Fitting a nanobody to a DUF5615 domain

How do we cover a greasy patch of protein while satisfying the polar groups around it? Our target, a DUF5615 domain-containing protein from an unclassified Cenarchaeum, poses that problem where a helix and a sheet bring hydrocarbon side chains, amides and backbone groups close together. Every statement about binding here comes from a prediction, and the structures too are computed rather than measured.

The target sequence: MGTSVLVDAQTKGWGTDNEEQIRQAYTDVKYVGESPNLPSDSSDHVIASYCLDNDCDLLTQDKKAYTPWLDQGVDKVHISIFSRGKQTIYLVQKA

The starting nanobody: QVQLQESGGGLVQPGGSLRLSCAASGSVLFINEMGWYRQAPGKQRELVAAITNGGSTKYADSVKGRFTISRDNAKNTVYLQMNSLKPEDTAVYYCTARLAPRPDPYWGQGTQVTVSS

We number each chain sequentially, without an antibody scheme. At the start, the nanobody's CDR1 loop lies against the target's Trp14, Asn18, Gln21, Ile22 and Gln24 and reaches across to Ser80 and Phe82 in the sheet. CDR2 meets the same strand, while CDR3 sits near the end of the helix. Each candidate is built on the current lead, the best design so far, and compared with it.

1. We begin with p.Phe30Ile + p.Asn53Asp. In CDR1, Phe30 nestles among the target's Ile22, Ala25, Tyr26, Leu59 and Phe82; in CDR2, Asn53 hydrogen-bonds to the target's Ile81 backbone. Here is the call for this pair: predicted binding is sharply down. The candidate cannot be placed reliably. A branched side chain may fit poorly, or aspartate may lose a hydrogen bond that needs a donor, but we cannot separate the two. We keep the starting design.

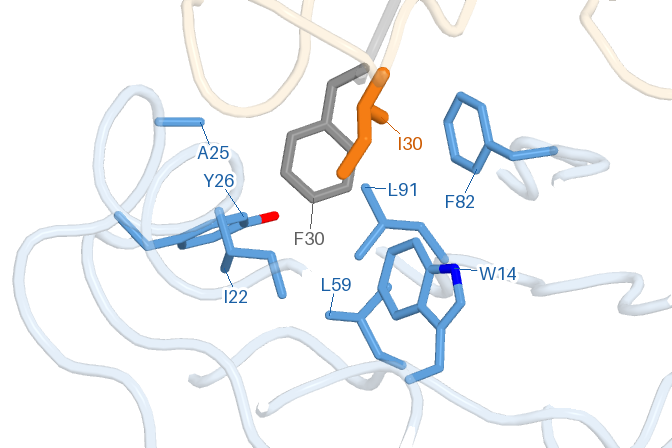
Close-up of p.Phe30Ile near target Ile22, Tyr26 and Phe82, with the old side chain gray, the new one orange and target residues blue. In every panel, a dashed line is a polar contact in that particular model; a bond that most other predictions lack is treated as absent in the text.

2. Next comes p.Phe30Leu + p.Pro101Gly. Phe30 occupies that same hydrophobic patch, and Pro101, in CDR3, rests against target Thr3, Ala25 and Tyr26. Introduced into this binder, the pair is a predicted improvement for binding. Leu30 keeps all the ring's partners except Leu59, and the Gly101 backbone hydrogen-bonds to Thr3. The binder's Leu99 gains contact with target Gln24 and Ala25, while its Ser27 trades a hydrogen bond to Gln24 for packing. Smaller residues may let the loops settle closer, though neither earns the credit alone. Both carry forward.

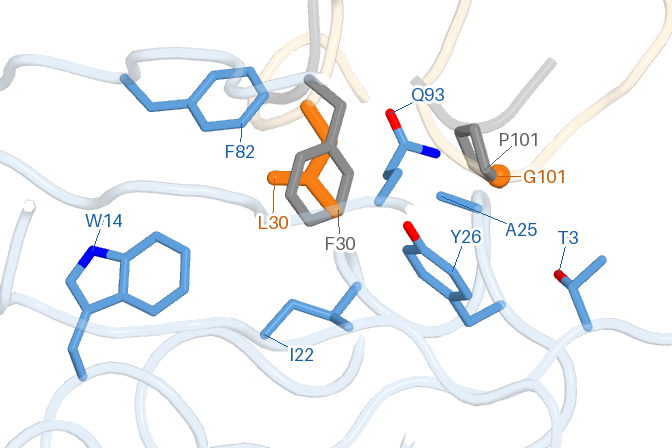
The replacements p.Phe30Leu + p.Pro101Gly with target Thr3, Ile22, Ala25, Tyr26 and Phe82.

3. Consider p.Asn53Trp. In the current lead, Asn53 bonds to the target's Ile81 backbone and leans on its Phe82. With p.Asn53Trp, predicted binding comes out weaker. Tryptophan retains a hydrogen bond to Ile81 and spreads over Ile81, Phe82, Ser83 and Arg84. That broader contact does not explain the loss; perhaps so large a ring is awkward to accommodate. Asparagine stays.

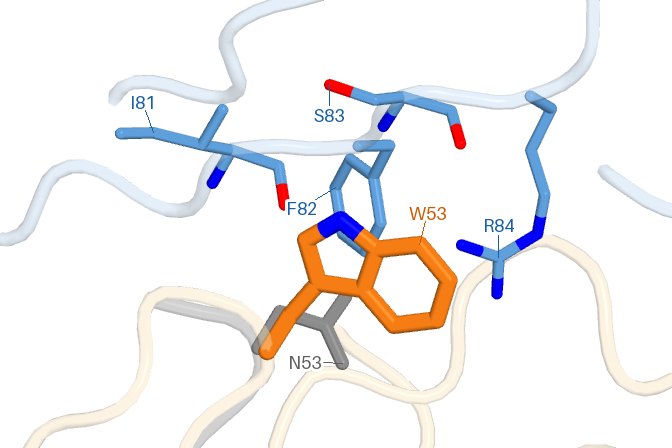
The replacement p.Asn53Trp beside target Ile81, Phe82, Ser83 and Arg84.

4. Next door we have p.Gly54Asn, at a CDR2 glycine with no consistent target contact. Modelled engagement of the target by this variant intensifies. Asn54 hydrogen-bonds to the backbone of target Ile79 and Ile81, and also lies against Ile81. An amide can both donate and accept, which probably suits the exposed backbone groups of this strand. This becomes the current lead.

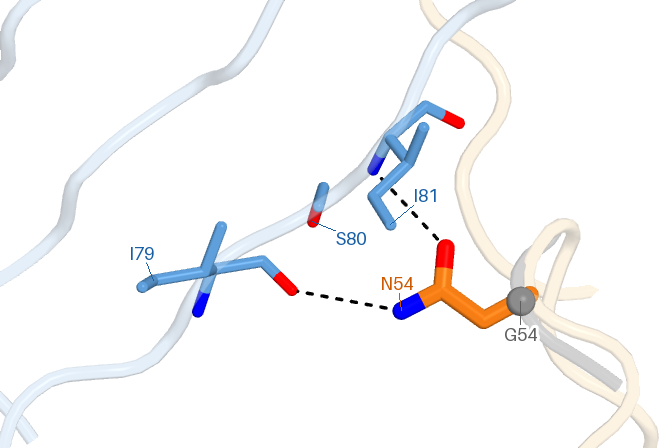
The replacement p.Gly54Asn alongside target Ile79, Ser80 and Ile81.

5. We turn to p.Gly101Ile. Gly101 now only grazes target Thr3, Ala25, Tyr26 and Gln93. In the presence of p.Gly101Ile, predicted binding appears greatly diminished. Isoleucine merely brushes target Met1 and Gln93, and distant contacts go too: binder Leu30 with Ala25, Asn53 with Phe82, and the Asn54 bond to Ile81. A side chain here seems to lever the nanobody out of position, so we retain glycine.

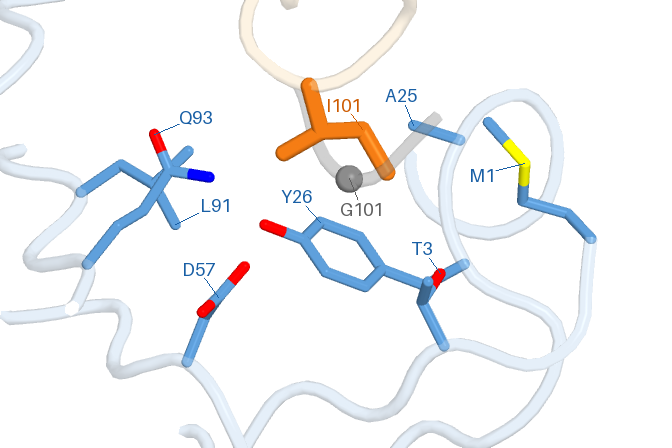
The replacement p.Gly101Ile among target Met1, Thr3, Ala25, Tyr26 and Gln93.

6. Now take p.Leu99Phe, at a CDR3 leucine lying against target Gln24 and Ala25. This variant, set against the current lead, is predicted to be a much weaker binder. Phenylalanine touches the same two residues, so the contacts offer no explanation. A flat, rigid ring may match the helix end less well than leucine, which we keep.

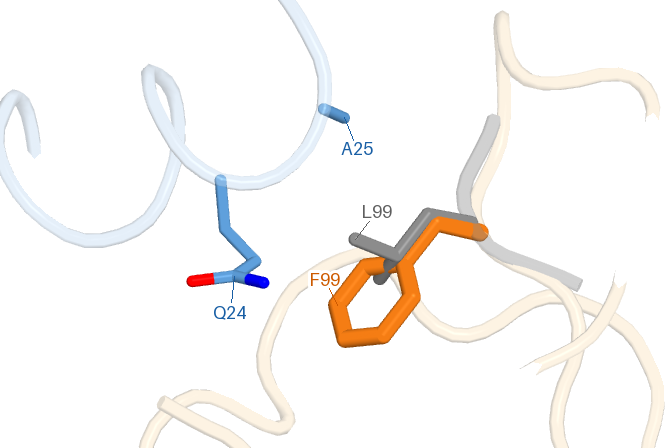
The replacement p.Leu99Phe next to target Gln24 and Ala25.

7. This candidate carries p.Leu99Ala + p.Gly101Glu. Leu99 covers target Gln24 and Ala25, while Gly101 skims the surface around target Thr3 and Tyr26. The call for this pair is that predicted binding is far down. No dependable arrangement of the complex emerges. Alanine may give up useful packing, and glutamate may bring bulk and charge where there is little room; either could be responsible. Neither is kept.

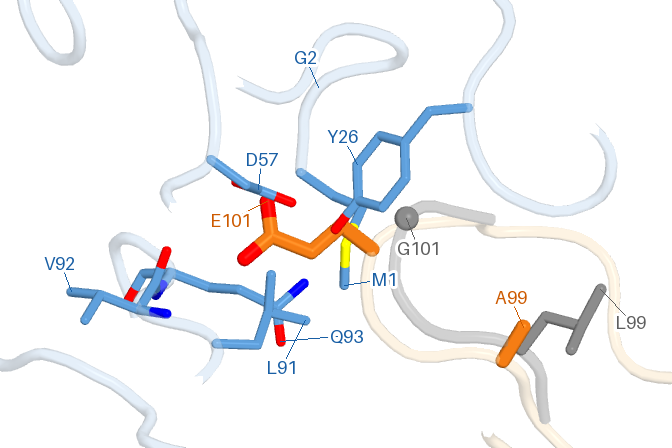
The variant p.Leu99Ala + p.Gly101Glu laid onto the earlier design's pose, near target Met1, Tyr26, Asp57 and Gln93.

8. Back in CDR1, we try p.Asn32Gln. Asn32 hydrogen-bonds to target Ser80 and touches target Phe82. Introduced into the current lead, p.Asn32Gln is expected to improve binding. Gln32 bonds to both Ser80 and Gln93, giving up the Phe82 contact, and binder Asn54 stops packing against target Ile81. The extra methylene probably lets the amide bridge two polar side chains on the sheet. We carry glutamine forward.

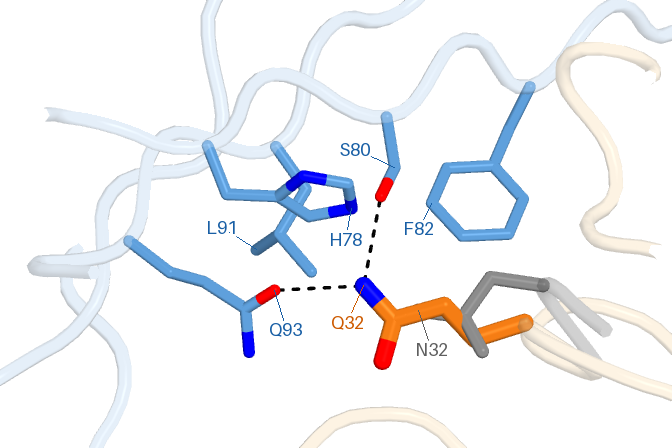
The replacement p.Asn32Gln with target Ser80, Phe82 and Gln93.

9. We return to CDR2 with p.Asn53Val. Asn53 still bonds to the target's Ile81 backbone and contacts its Phe82. With valine, computed binding comes out stronger than for the current lead. The hydrogen bond disappears, and Val53 sits against target Ser80 and Phe82. Compact nonpolar packing seems to suit this spot better than an amide or a bulky ring, perhaps because binder Asn54 already satisfies the strand's backbone. Valine joins the current lead.

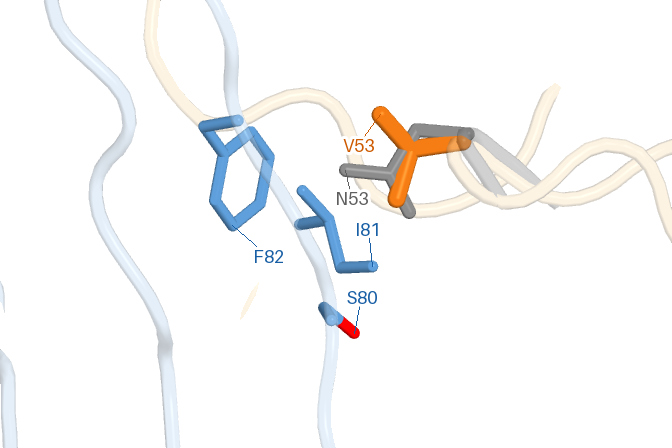
The replacement p.Asn53Val against target Ser80, Ile81 and Phe82.

10. Here is p.Ala100Leu, at a CDR3 alanine whose methyl group meets target Tyr26. Predicted engagement of the target by this variant wanes steeply. The model finds no convincing placement, leaving us no new contacts to read. The space beside the tyrosine plausibly fits a methyl group and little more. Alanine remains.

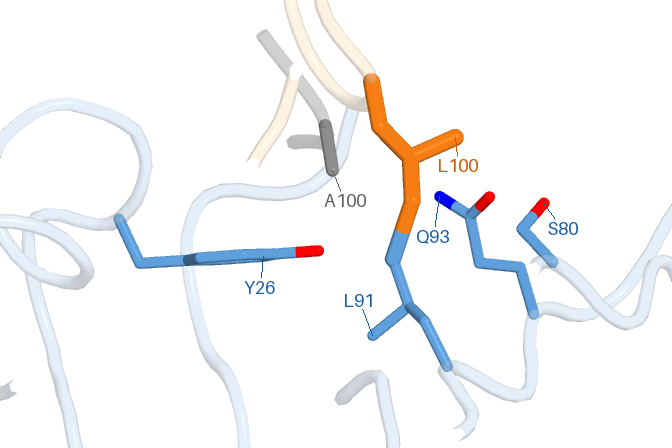
The replacement p.Ala100Leu near target Tyr26, Ser80, Leu91 and Gln93.

11. Consider p.Ser27Gln + p.Gly101Glu. In CDR1, Ser27 rests on target Gln24, and in this lead the Gly101 backbone bonds to target Thr3. In the presence of this pair, modelled binding appears severely diminished. The position of the nanobody becomes uncertain. Glutamate is the natural suspect, given the result with isoleucine and the target's acidic Asp57 nearby, but it is never tested alone. We discard both.

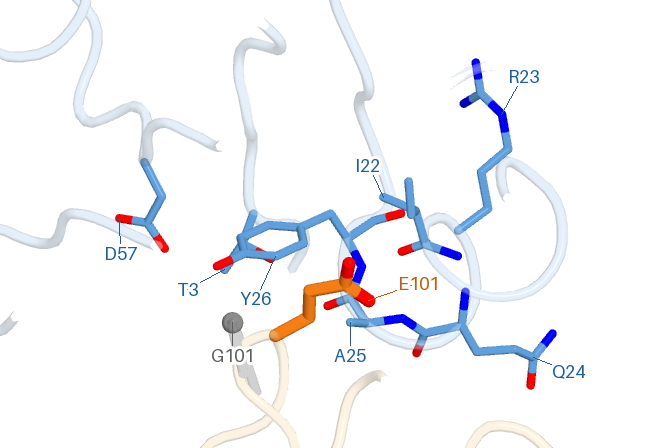
The replacement p.Gly101Glu, with the variant laid onto the earlier design's pose, near target Thr3, Ala25, Tyr26 and Asp57.

12. Next is p.Leu29Gln. This CDR1 leucine contacts target Trp14, Asn18, Gln21 and Arg84, and its backbone bonds to Gln21. The glutamine variant, set against the current lead, is a weaker binder in the prediction. Gln29 adds hydrogen bonds to Asn18 and Arg84, and binder Ser27 gains contact with Gln21, but the Trp14 contact is lost. Polar bonds that compete with water apparently do not repay the loss of hydrophobic cover on the tryptophan. Leucine stays.

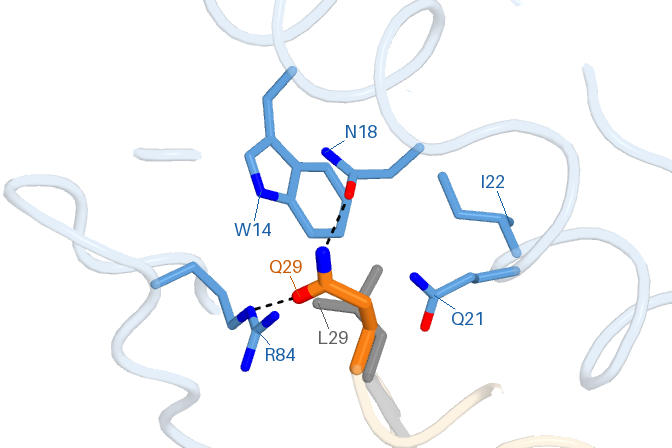
The replacement p.Leu29Gln among target Trp14, Asn18, Gln21 and Arg84.

13. We revisit p.Leu99Phe, now in a binder carrying Gln32 and Val53. Leu99 still lies on target Gln24 and Ala25. Here is the call: predicted binding is down. This time the ring touches only Ala25. Since it also loses when both contacts survive, shape is a likelier cause than the missing contact alone. Again we keep leucine.

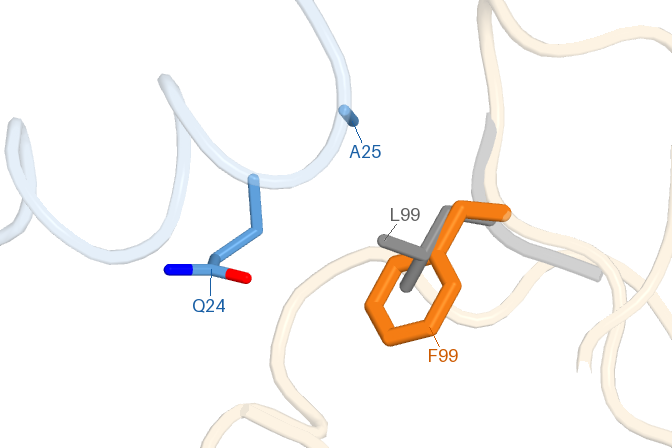
The replacement p.Leu99Phe in this later binder, beside target Gln24 and Ala25.

14. With p.Ser27Asp we alter the serine that leans on target Gln24. Introduced into this binder, it is a neutral change for predicted binding. Asp27 touches both Gln21 and Gln24 but gains no hydrogen bond. The position is probably exposed enough to tolerate a charge without profiting from it. The current lead keeps serine.

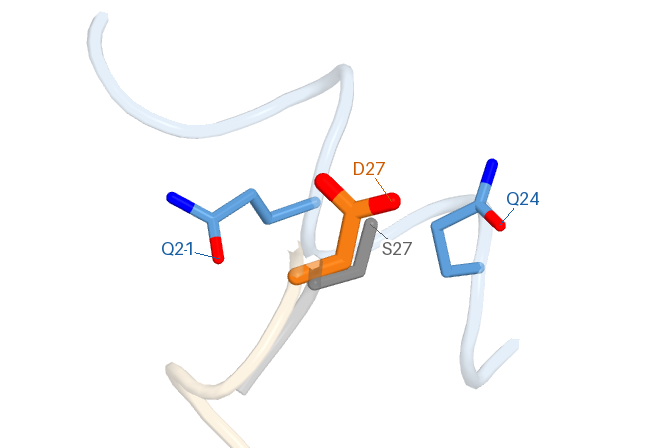
The replacement p.Ser27Asp next to target Gln21 and Gln24.

15. Now we combine p.Gly26Asp + p.Leu29Tyr in CDR1. Gly26 makes only glancing contact with target Gln21, while Leu29 spans target Trp14, Asn18, Gln21 and Arg84. With this pair, predicted binding comes out weaker than for the current lead. Asp26 forms a backbone hydrogen bond with Arg84, but Tyr29 retains only Gln21 and Arg84 as partners. Backbone bonds from binder Gln1 to Gln24 and binder Val28 to Gln21 vanish, as does Ser27's contact with Gln24. The loop seems to shift, though we cannot apportion the blame. Neither replacement is kept.

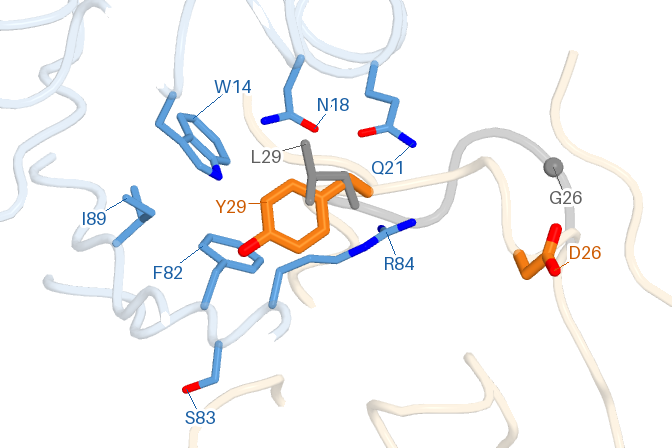
The replacements p.Gly26Asp + p.Leu29Tyr near target Trp14, Asn18, Gln21 and Arg84.

16. Then comes p.Gly26Tyr, by itself, at the glycine that grazes target Gln21. Computed engagement of the target wanes. The new tyrosine lies against target Arg84, and both it and binder Val28 form backbone bonds with that arginine. Yet binder Gln1, Ser27 and Val28 lose the same helix contacts as in the previous candidate. Glycine may allow a loop shape that holds CDR1 on the helix, and we retain it.

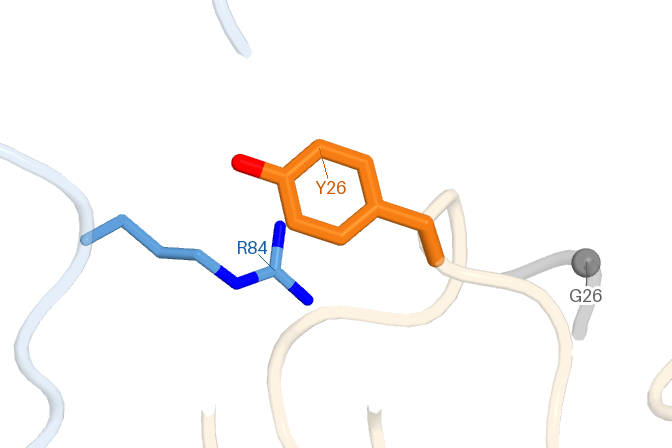
The replacement p.Gly26Tyr beside target Arg84, with the old binder laid onto the new pose.

17. In CDR3 we try p.Leu99Ile + p.Arg102Asp. Leu99 touches target Gln24 and Ala25; Arg102 bonds to the Gln24 backbone and rests against Ala25. In the presence of this pair, predicted binding appears diminished. Ile99 keeps only Ala25, which Asp102 scarcely reaches. Binder Leu30 loses Ala25, and Ser27 exchanges packing for a hydrogen bond with Gln24. Arginine probably suits the carbonyls at a helix end better than aspartate, but isoleucine may contribute to the loss. Both are dropped.

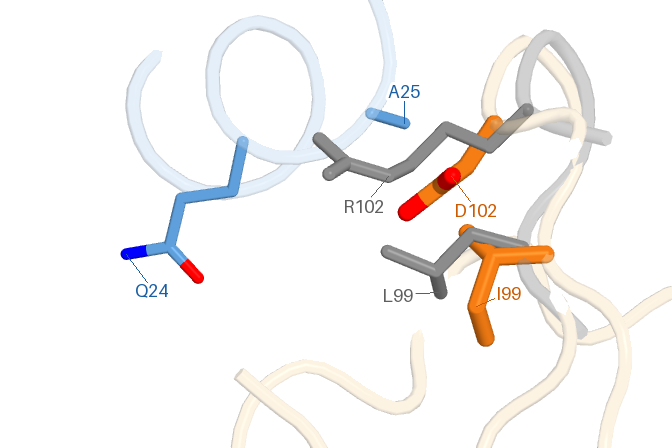
The replacements p.Leu99Ile + p.Arg102Asp by target Gln24 and Ala25.

The best design overall is candidate 9, carrying p.Phe30Leu + p.Asn32Gln + p.Asn53Val + p.Gly54Asn + p.Pro101Gly. Its interface is modelled with confidence, and its predicted binding is far better than that of the starting nanobody.

Its sequence: QVQLQESGGGLVQPGGSLRLSCAASGSVLLIQEMGWYRQAPGKQRELVAAITVNGSTKYADSVKGRFTISRDNAKNTVYLQMNSLKPEDTAVYYCTARLAGRPDPYWGQGTQVTVSS

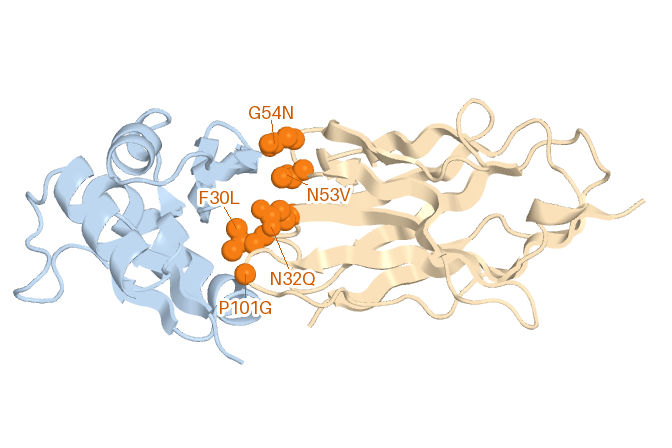
The whole final complex, with the target pale blue, the binder pale orange and side chains that differ from the start as orange spheres.

So what does this target want? The predictions favor a hydrophobic core of modest side chains: binder Leu29 on target Trp14, Leu30 among Ile22, Ala25, Tyr26 and Phe82, Val53 on Ser80 and Phe82, and Leu99 on Gln24 and Ala25. Around that core they favor well-placed polar groups, with binder Gln32 bridging target Ser80 and Gln93, Asn54 meeting the Ile79 and Ile81 backbone, and Arg102 reaching the Gln24 backbone, although neither Leu30 nor Arg102 is tested in isolation.

They also favor keeping binder Gly26, Ala100 and Gly101 small, and preserving the CDR1 backbone bonds to target Gln21. Binder position 27 tolerates serine or aspartate. What they disfavor is a large ring at binder position 26, 53 or 99, glutamine at 29, and added bulk at 100 or 101. On this surface, a side chain that fits tends to fare better in the models than one that simply touches more.